The surface we will be looking at belongs to a DUF3775 domain-containing protein from Alphaproteobacteria. It is a mostly helical patch, where a phenylalanine and a leucine lie among polar side chains, bordered by loops from both ends of the chain.

Here is the target: MELTIPLQTVCFIIMKAREYYAKDVVTEPDPGSNPSDDRGTAVLEDHENDAVEQELRSLIANLSVDEQIDLVALMWLGRDDHATEDWEDVRSDAAREHNEHTADYLFGTPLLADYLADGLSILDYSCSDYEANRL

And here is the starting minibinder, 70 residues long: SPTEAFYAIFKNGTTGFVTYNKETKIINIYHDGKMVTYDLDKKTFRASKPMPDLTEEELKRIIEKAKSLQ

Modelled complex:
């Protein structure tokens, strides 16, 4: 199986999606905090989350059609726990259903990072080399 | 694959992400929630304005890296 989308790009998306949705889970106030005293902190967290969102949305929107199809197919592969042999069929389904709203669709999927990581694993890819080399 | 991806280190030590499409010769640079698009054939940005943190030296290194991946 050969992906059109670079593995580094998928791994970057996984990292940023985990960063974004982890902050979403922690958006409730700390039990020991007074909300009025922590307004500056909340604003800073929203600003960083907006930057992560903008990077993700921009990156996905600027992928080629074939790269967007690969990305959606990877997500479905992991989400629906397919076998490696299902890749071509899953990709064909993603190609048939591809439209201009791919970024909105993927970004609206809270488990995006887990699904992509599982999809990569099904295809025998791993992000570990890229984590070791740069992050 | 017609597309390459790599990280770039900016002057202040922060990291940007770069994609390069070898067929279209379009470079996209992502940093701090901003994105700029550079057309390698036309040698000009397509975005409305350059990224403030992207120096000419950093752009040159990004272009050289992209060309090395052709």
């Amino acid at each position: 199986m050969e992906l059109t989308i670079p593995l580094q790009t998928v791994c970057f998306i996984i990292m940023k999606a985990r960063e974004y949705y982890a902050k979403d889970v922690v958006t409730e106030p700390d039990p020991g905090s007074n909300p009025s005293d922590d307004r500056g902190t909340a604003v800073l967290e929203d600003h960083e989350n907006d930057a992560v969102e903008q990077e993700l949305r921009s990156l996905i929107a600027n992928l080629s059609v074939d790269e967007q199809i690969d990305l959606v197919a990877l997500m479905w592969l992991g989400r629906d726990d397919h076998a490696t042999e299902d890749w071509e069929d899953v990709r064909s389904d993603a190609a048939r259903e591809h439209n201009e709203h791919t970024a909105d669709y993927l970004f609206g999927t809270p488990l995006l990072a887990d699904y992509l990581a599982d999809g990569l694993s099904i295809l025998d890819y791993s992000c570990s080399d890229y984590e070791a080399n740069r992050l | 694959s017609p597309t390459e991806a790599f990280y770039a280190i900016f002057k202040n030590g922060t990291t940007g992400f770069v994609t390069y499409n070898k067929e279209t010769k379009i470079i996209n640079i992502y940093h701090d929630g901003k994105m700029v698009t550079y057309d390698l054939d036309k040698k000009t940005f397509r975005a409305s304005k350059p990224m403030p943190d992207l120096t000419e030296e950093e752009l040159k290194r990004i272009i050289e890296k992209a060309k090395s991946l052709q």

Every structure and binding effect I describe was computed, and none was measured.

At the start, the binder's first strand ran past target Pro6 and Gln8, while its second and third strands faced target Phe12 and Leu59. Each candidate made one or more substitutions in the top-ranked binder so far, which I call the running best.

## Candidate 1

Should Phe17→Leu be adopted, the prediction ran, the target would be held far more tightly. From the second strand, both side chains touched target Gln8, Thr9, Phe12 and Leu59, so the smaller leucine presumably fitted that spot better. Binder Tyr7 also gained a hydrogen bond to the backbone of target Gln8, though the binder's amino terminus lost contacts. This became the running best.

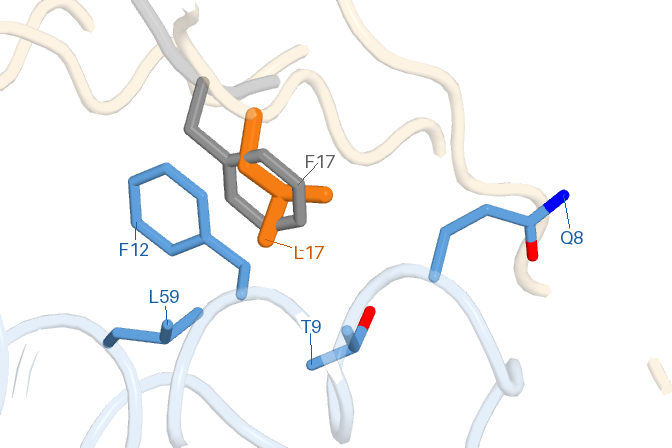
Phe17→Leu beside target Gln8, Thr9, Phe12 and Leu59, with the old side chain gray, the new one orange and target residues blue. The close-ups each come from a single predicted structure, whose polar contacts are dashed; the discussion ignores those that don't recur across predictions.

## Candidate 2

Think of Tyr7→Arg, Tyr30→Leu and Asp32→Ser together as a large downgrade to predicted binding. Both binder tyrosines had supplied packing and hydrogen bonds, while the loop aspartate only grazed target Glu55. The variant could not be placed reliably, so blaming the lost rings remains a guess.

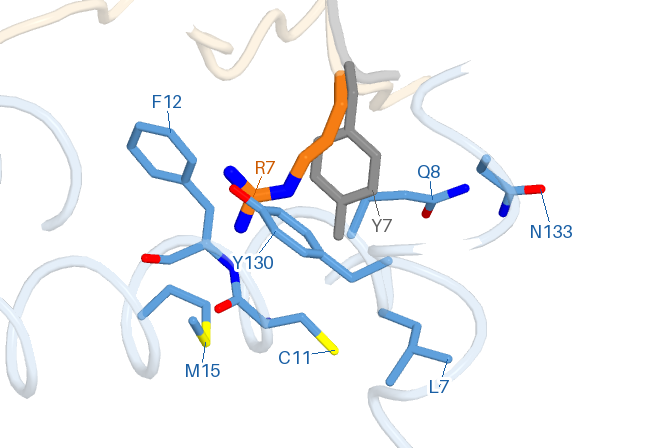
Tyr7→Arg, laid onto the earlier pose, near target Gln8, Phe12 and Tyr130.

## Candidate 3

The affinity of the Ala5→Gln, Tyr30→Leu variant was estimated to be far lower than that of the running best. On the third strand, binder Tyr30 had covered target Phe12, Glu55, Ser58 and Leu59 and hydrogen-bonded to Asn62; leucine reached only Phe12. The binder shifted, and a new hydrogen bond from its Gln5 to target Glu67 evidently did not compensate.

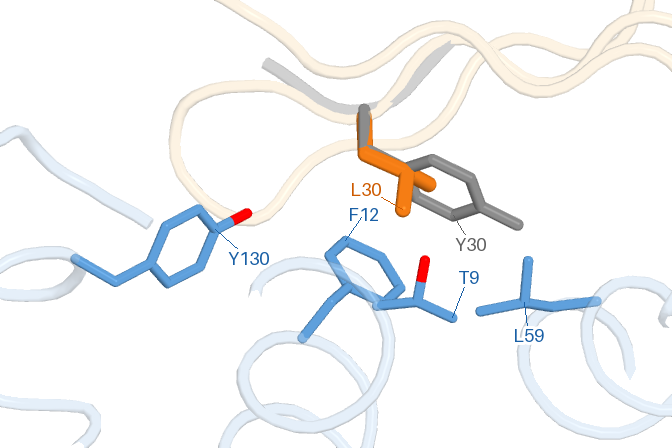
Tyr30→Leu near target Phe12 and Leu59, with the old binder laid onto the new pose.

## Candidate 4

With Tyr30→Phe alone, the target was predicted to be held more weakly. Removing just the hydroxyl cost the hydrogen bond to target Asn62, and the ring kept only target Leu59 as a partner. I infer that the hydroxyl helped position the ring.

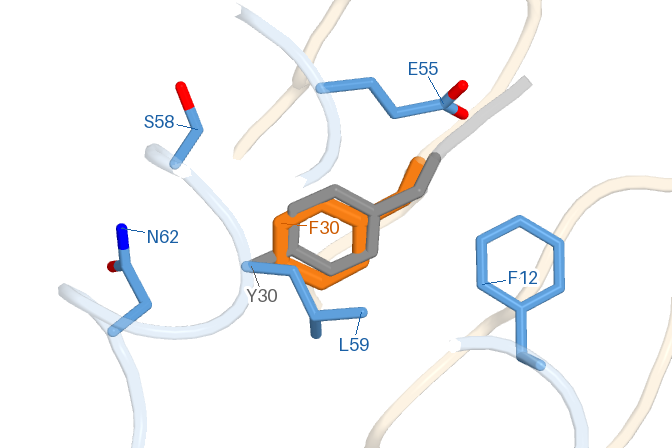
Tyr30→Phe beside target Phe12, Leu59 and Asn62.

## Candidate 5

Think of Thr3→Ile, Tyr7→Glu and Thr19→Arg as a downgrade to modelled binding. Two salt bridges appeared, from binder Glu7 to target Arg134 and from binder Arg19 to target Glu67. But position 7 let go of target Gln8, position 3 loosened, and binder Tyr30 lost its hydrogen bond. Exposed charge pairs compete with water and often repay little.

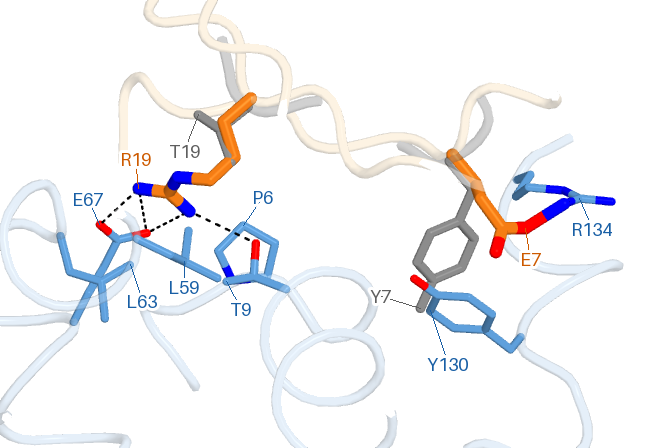
Tyr7→Glu and Thr19→Arg with target Thr9, Glu67 and Arg134.

## Candidate 6

The Thr15→Glu, Met35→Val variant's estimated affinity was higher than that of the running best. The local contacts did not explain this: position 15 left target Tyr130, and position 35 drew back from target Ser58. Elsewhere, binder Ser1 and Thr3 regained hydrogen bonds, and binder Phe6 met target Leu135. Both substitutions were carried forward.

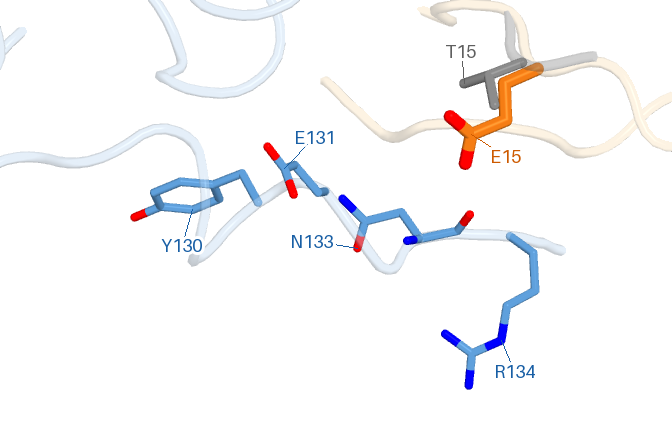
Thr15→Glu near target Tyr130 and Arg134.

## Candidate 7

Should Tyr7→Asp, Asn12→Asp and Glu23→Asp be adopted, the predicted hold on the target would weaken. Binder loop positions 12 and 23 had no lasting target contact before or after. That pointed to position 7, where the short aspartate gave up the tyrosine's contacts with target Gln8 and Phe12.

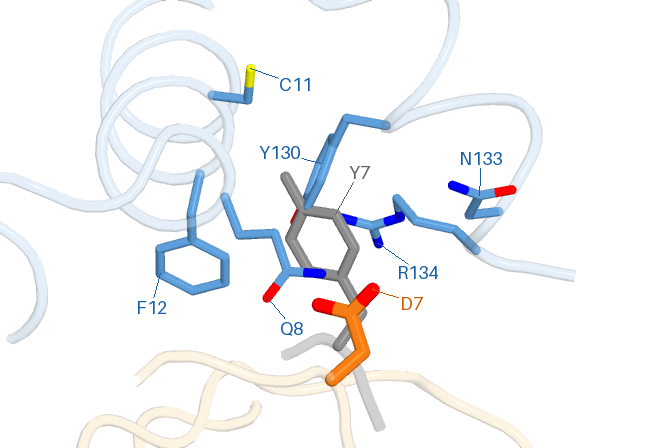
Tyr7→Asp near target Gln8, Phe12 and Arg134.

## Candidate 8

Think of Tyr20→Phe, Val36→Gly and Glu58→Leu as an upgrade to predicted binding. Neither of the first two positions engaged the target. In the binder's helix, the new Leu58 brushed target Leu135, and binder Ile62 settled against it too. A more hydrophobic seat for the target's tail may have helped, though no substitution was isolated. All three entered the running best.

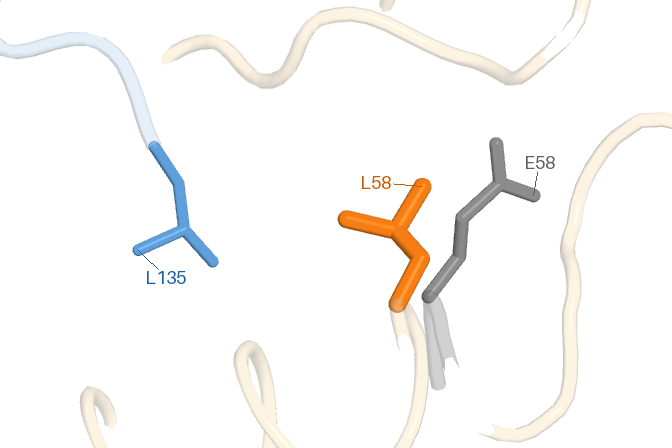
Glu58→Leu beside target Leu135.

## Candidate 9

With Leu17→Phe and Gly33→Ala, affinity was estimated to fall below that of the running best. The loop alanine kept its backbone hydrogen bond to target Glu55 and added contacts with target Ala51 and Val52. The phenylalanine kept leucine's partners, but binder Tyr7 lost target Gln8, mirroring the first candidate and suggesting crowding at position 17.

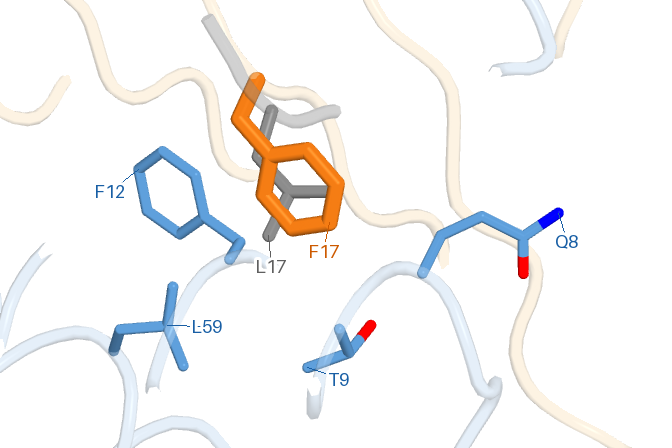
Leu17→Phe among target Gln8, Thr9, Phe12 and Leu59.

## Candidate 10

Given Ala8→Leu and Leu17→Val, the target was expected to be held far more weakly. Binder Leu8 leaned on target Leu135, but the valine touched only target Phe12, losing Gln8, Thr9 and Leu59. If phenylalanine was too bulky here, valine was probably too short.

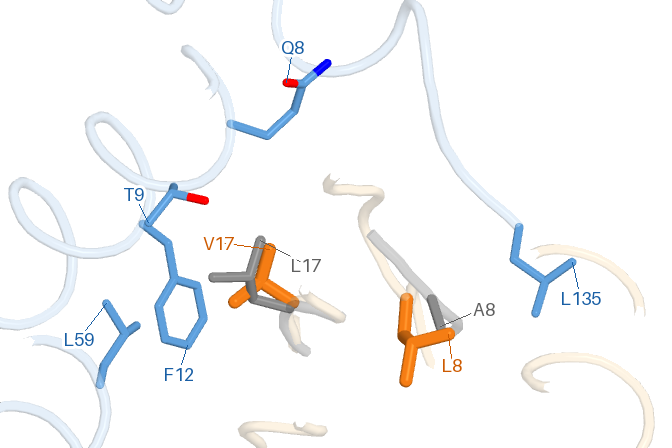
Leu17→Val and Ala8→Leu with target Phe12, Leu59 and Leu135.

## Candidate 11

Think of Tyr7→Asp, Glu15→Ile and Thr19→Met as a computed downgrade to binding. In the running best, binder Glu15 by now formed a salt bridge with target Arg134. Isoleucine surrendered it and the new aspartate took it over, while the methionine reached target Pro6, Thr9 and Leu63. These gains apparently could not replace a ring against target Gln8 and Phe12.

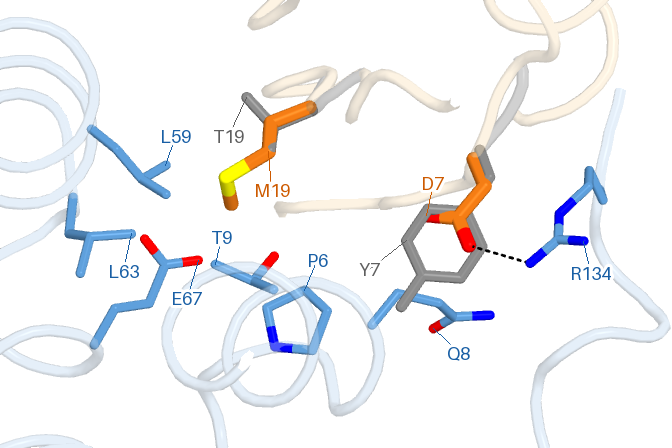
Tyr7→Asp and Thr19→Met with target Pro6, Thr9, Leu63 and Arg134.

## Candidate 12

The Val35→Pro variant's affinity was estimated to be close to that of the running best. This fourth-strand position traded contact with target Glu55 for Ser58. Proline often disrupts strands, yet it seemed tolerated here. The running best kept valine.

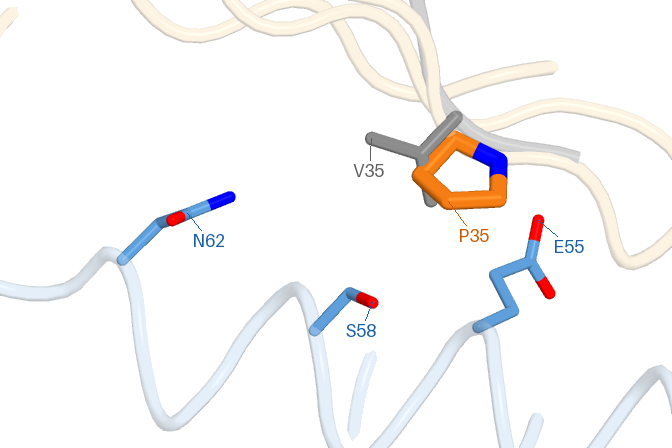
Val35→Pro near target Glu55 and Ser58.

## Candidate 13

Should Tyr30→Val be adopted, the modelled grip on the target would be far weaker. Valine still touched target Phe12 and Glu55 but missed Leu59 and the hydrogen bond to Asn62. Since phenylalanine had cost less in an earlier design, both ring and hydroxyl appeared to contribute.

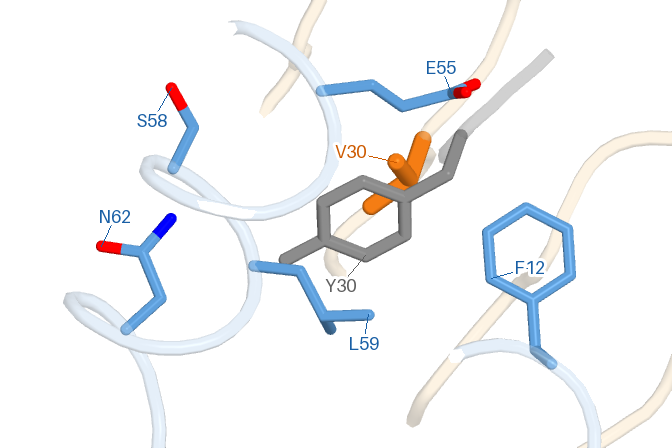
Tyr30→Val with target Phe12, Glu55, Leu59 and Asn62.

## Candidate 14

Think of Gly16→Glu, Leu58→Pro and Ile62→Thr as a steep downgrade to predicted binding. The new glutamate sat near the like charge of target Glu55, and both helix positions lost touch with target Leu135. Proline may also have distorted the helix. Any of these could have contributed.

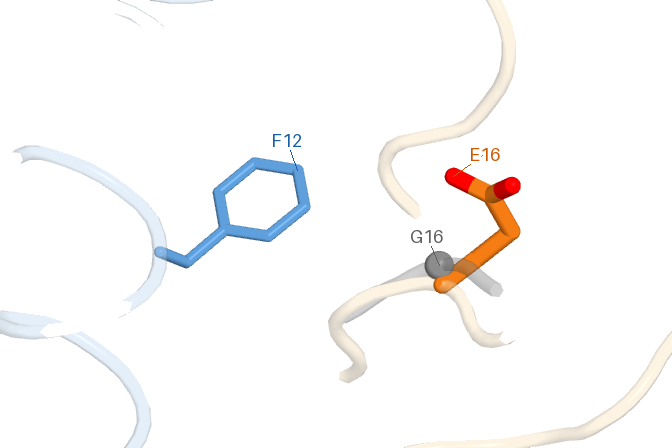
Gly16→Glu beside target Phe12.

## Candidate 15

The Tyr7→Phe variant's estimated affinity roughly matched that of the running best. The hydrogen bond to the backbone of target Gln8 vanished, but the ring stayed against target Gln8 and Phe12 and also met Met15 and Glu131. Here the ring seemed to matter more than the hydroxyl. Tyrosine was retained.

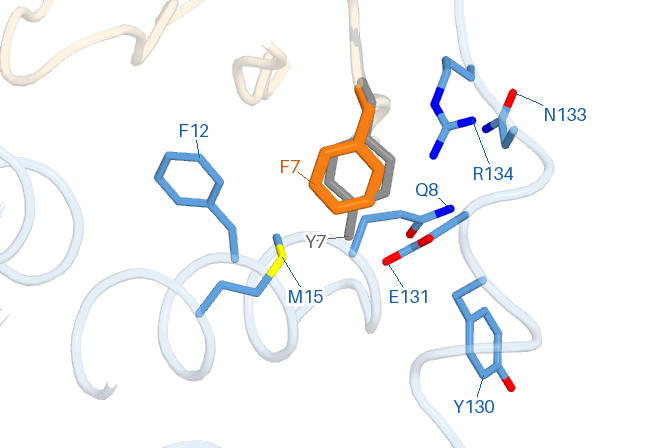
Tyr7→Phe among target Gln8, Phe12, Met15 and Glu131.

## Candidate 16

With Glu4→Phe and Glu15→Asp, the target was predicted to be held about equally tightly. Position 4 only skimmed target Pro6 either way, and the shorter acid preserved the salt bridge to target Arg134. Neither substitution was kept.

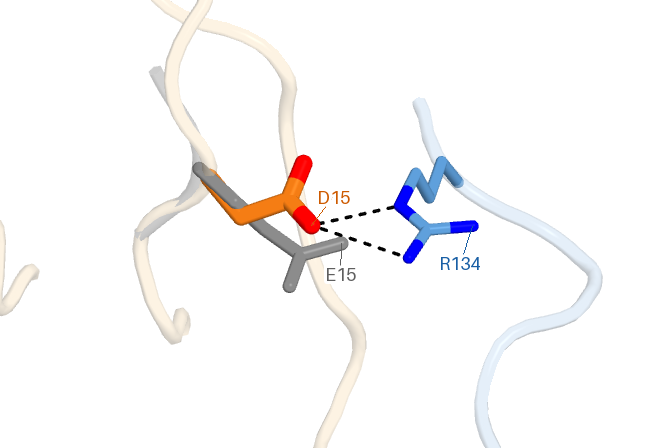
Glu15→Asp beside target Arg134.

## Candidate 17

Think of Tyr7→Glu, Thr19→Arg and Tyr30→Phe as a downgrade to expected binding. The new charges again paired with target Arg134 and Glu67. Meanwhile, position 7 left target Gln8 and Phe12, position 30 lost its hydrogen bond, and binder Thr3 came away from target Pro6 and Glu67. Once more, salt bridges seemed a poor exchange.

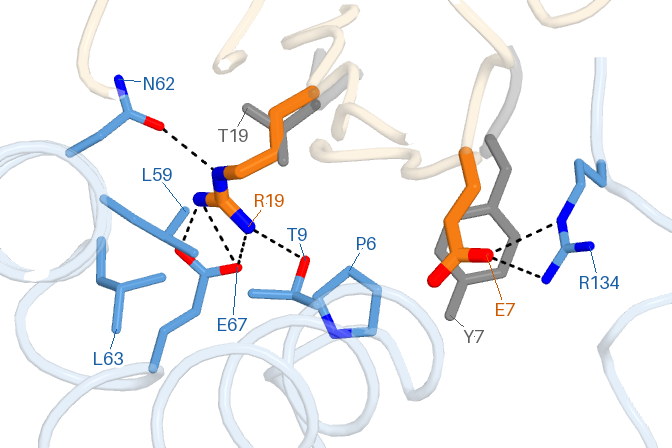
Tyr7→Glu and Thr19→Arg with target Thr9, Asn62, Glu67 and Arg134.

## Candidate 18

The affinity of the Ile9→Trp, Gly33→Trp variant was estimated to be far below that of the running best. The contacts offered no explanation: position 9 still lay against target Arg134, and position 33 gained target Lys16, Glu19 and Val52. Perhaps the bulk introduced strain, especially in a loop shaped around glycine.

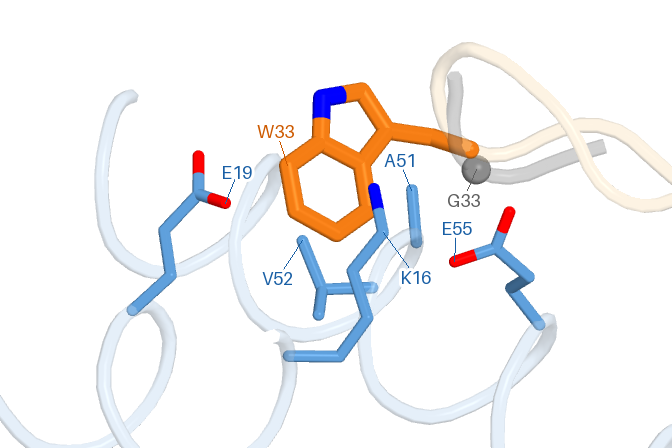
Gly33→Trp near target Lys16, Glu19, Val52 and Glu55.

## Candidate 19

Should Ala5→Arg and Leu17→Ala be adopted, the predicted hold would be far weaker. No trustworthy placement emerged, so I can only infer why. Alanine would leave much of leucine's space empty, and arginine might fit poorly against target Pro6.

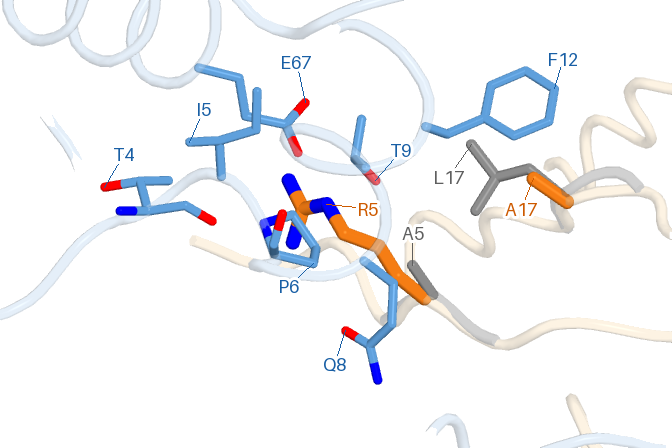
Ala5→Arg and Leu17→Ala, laid onto the earlier pose, near target Pro6, Thr9 and Phe12.

## What the predictions favor

The overall best was candidate 8, predicted to bind far better than the start, with a confidently modelled interface. It carried Thr15→Glu, Phe17→Leu, Tyr20→Phe, Met35→Val, Val36→Gly and Glu58→Leu.

Here is its sequence: SPTEAFYAIFKNGTEGLVTFNKETKIINIYHDGKVGTYDLDKKTFRASKPMPDLTEELLKRIIEKAKSLQ

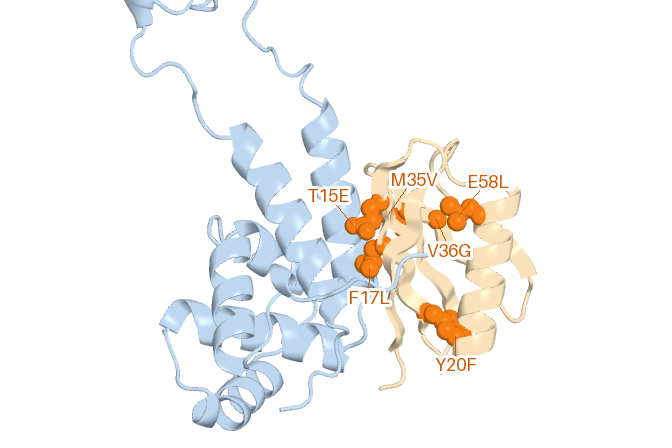
The final complex, with the target pale blue, the binder pale orange and side chains that differ from the start as orange spheres.

So what does this target want? The predictions favor three binder side chains gathered around target Phe12. Leucine suits position 17, spanning target Gln8, Thr9 and Leu59. Tyrosine suits position 30, with its ring on target Leu59 and its hydroxyl at target Asn62. Position 7 prefers an aromatic ring, either tyrosine or phenylalanine.

Around that core the evidence is less direct. The favored design had an acid at position 15 facing target Arg134, a hydrophobic helix face against target Leu135, and backbone hydrogen bonds from binder His31 and Gly33 to target Glu55.

The predictions argue against shrinking positions 17 or 30, enlarging 17, or trading the ring at 7 for a charge. More tentatively, they discourage an acid beside target Glu55, proline in the binder's helix, and tryptophans at positions 9 and 33.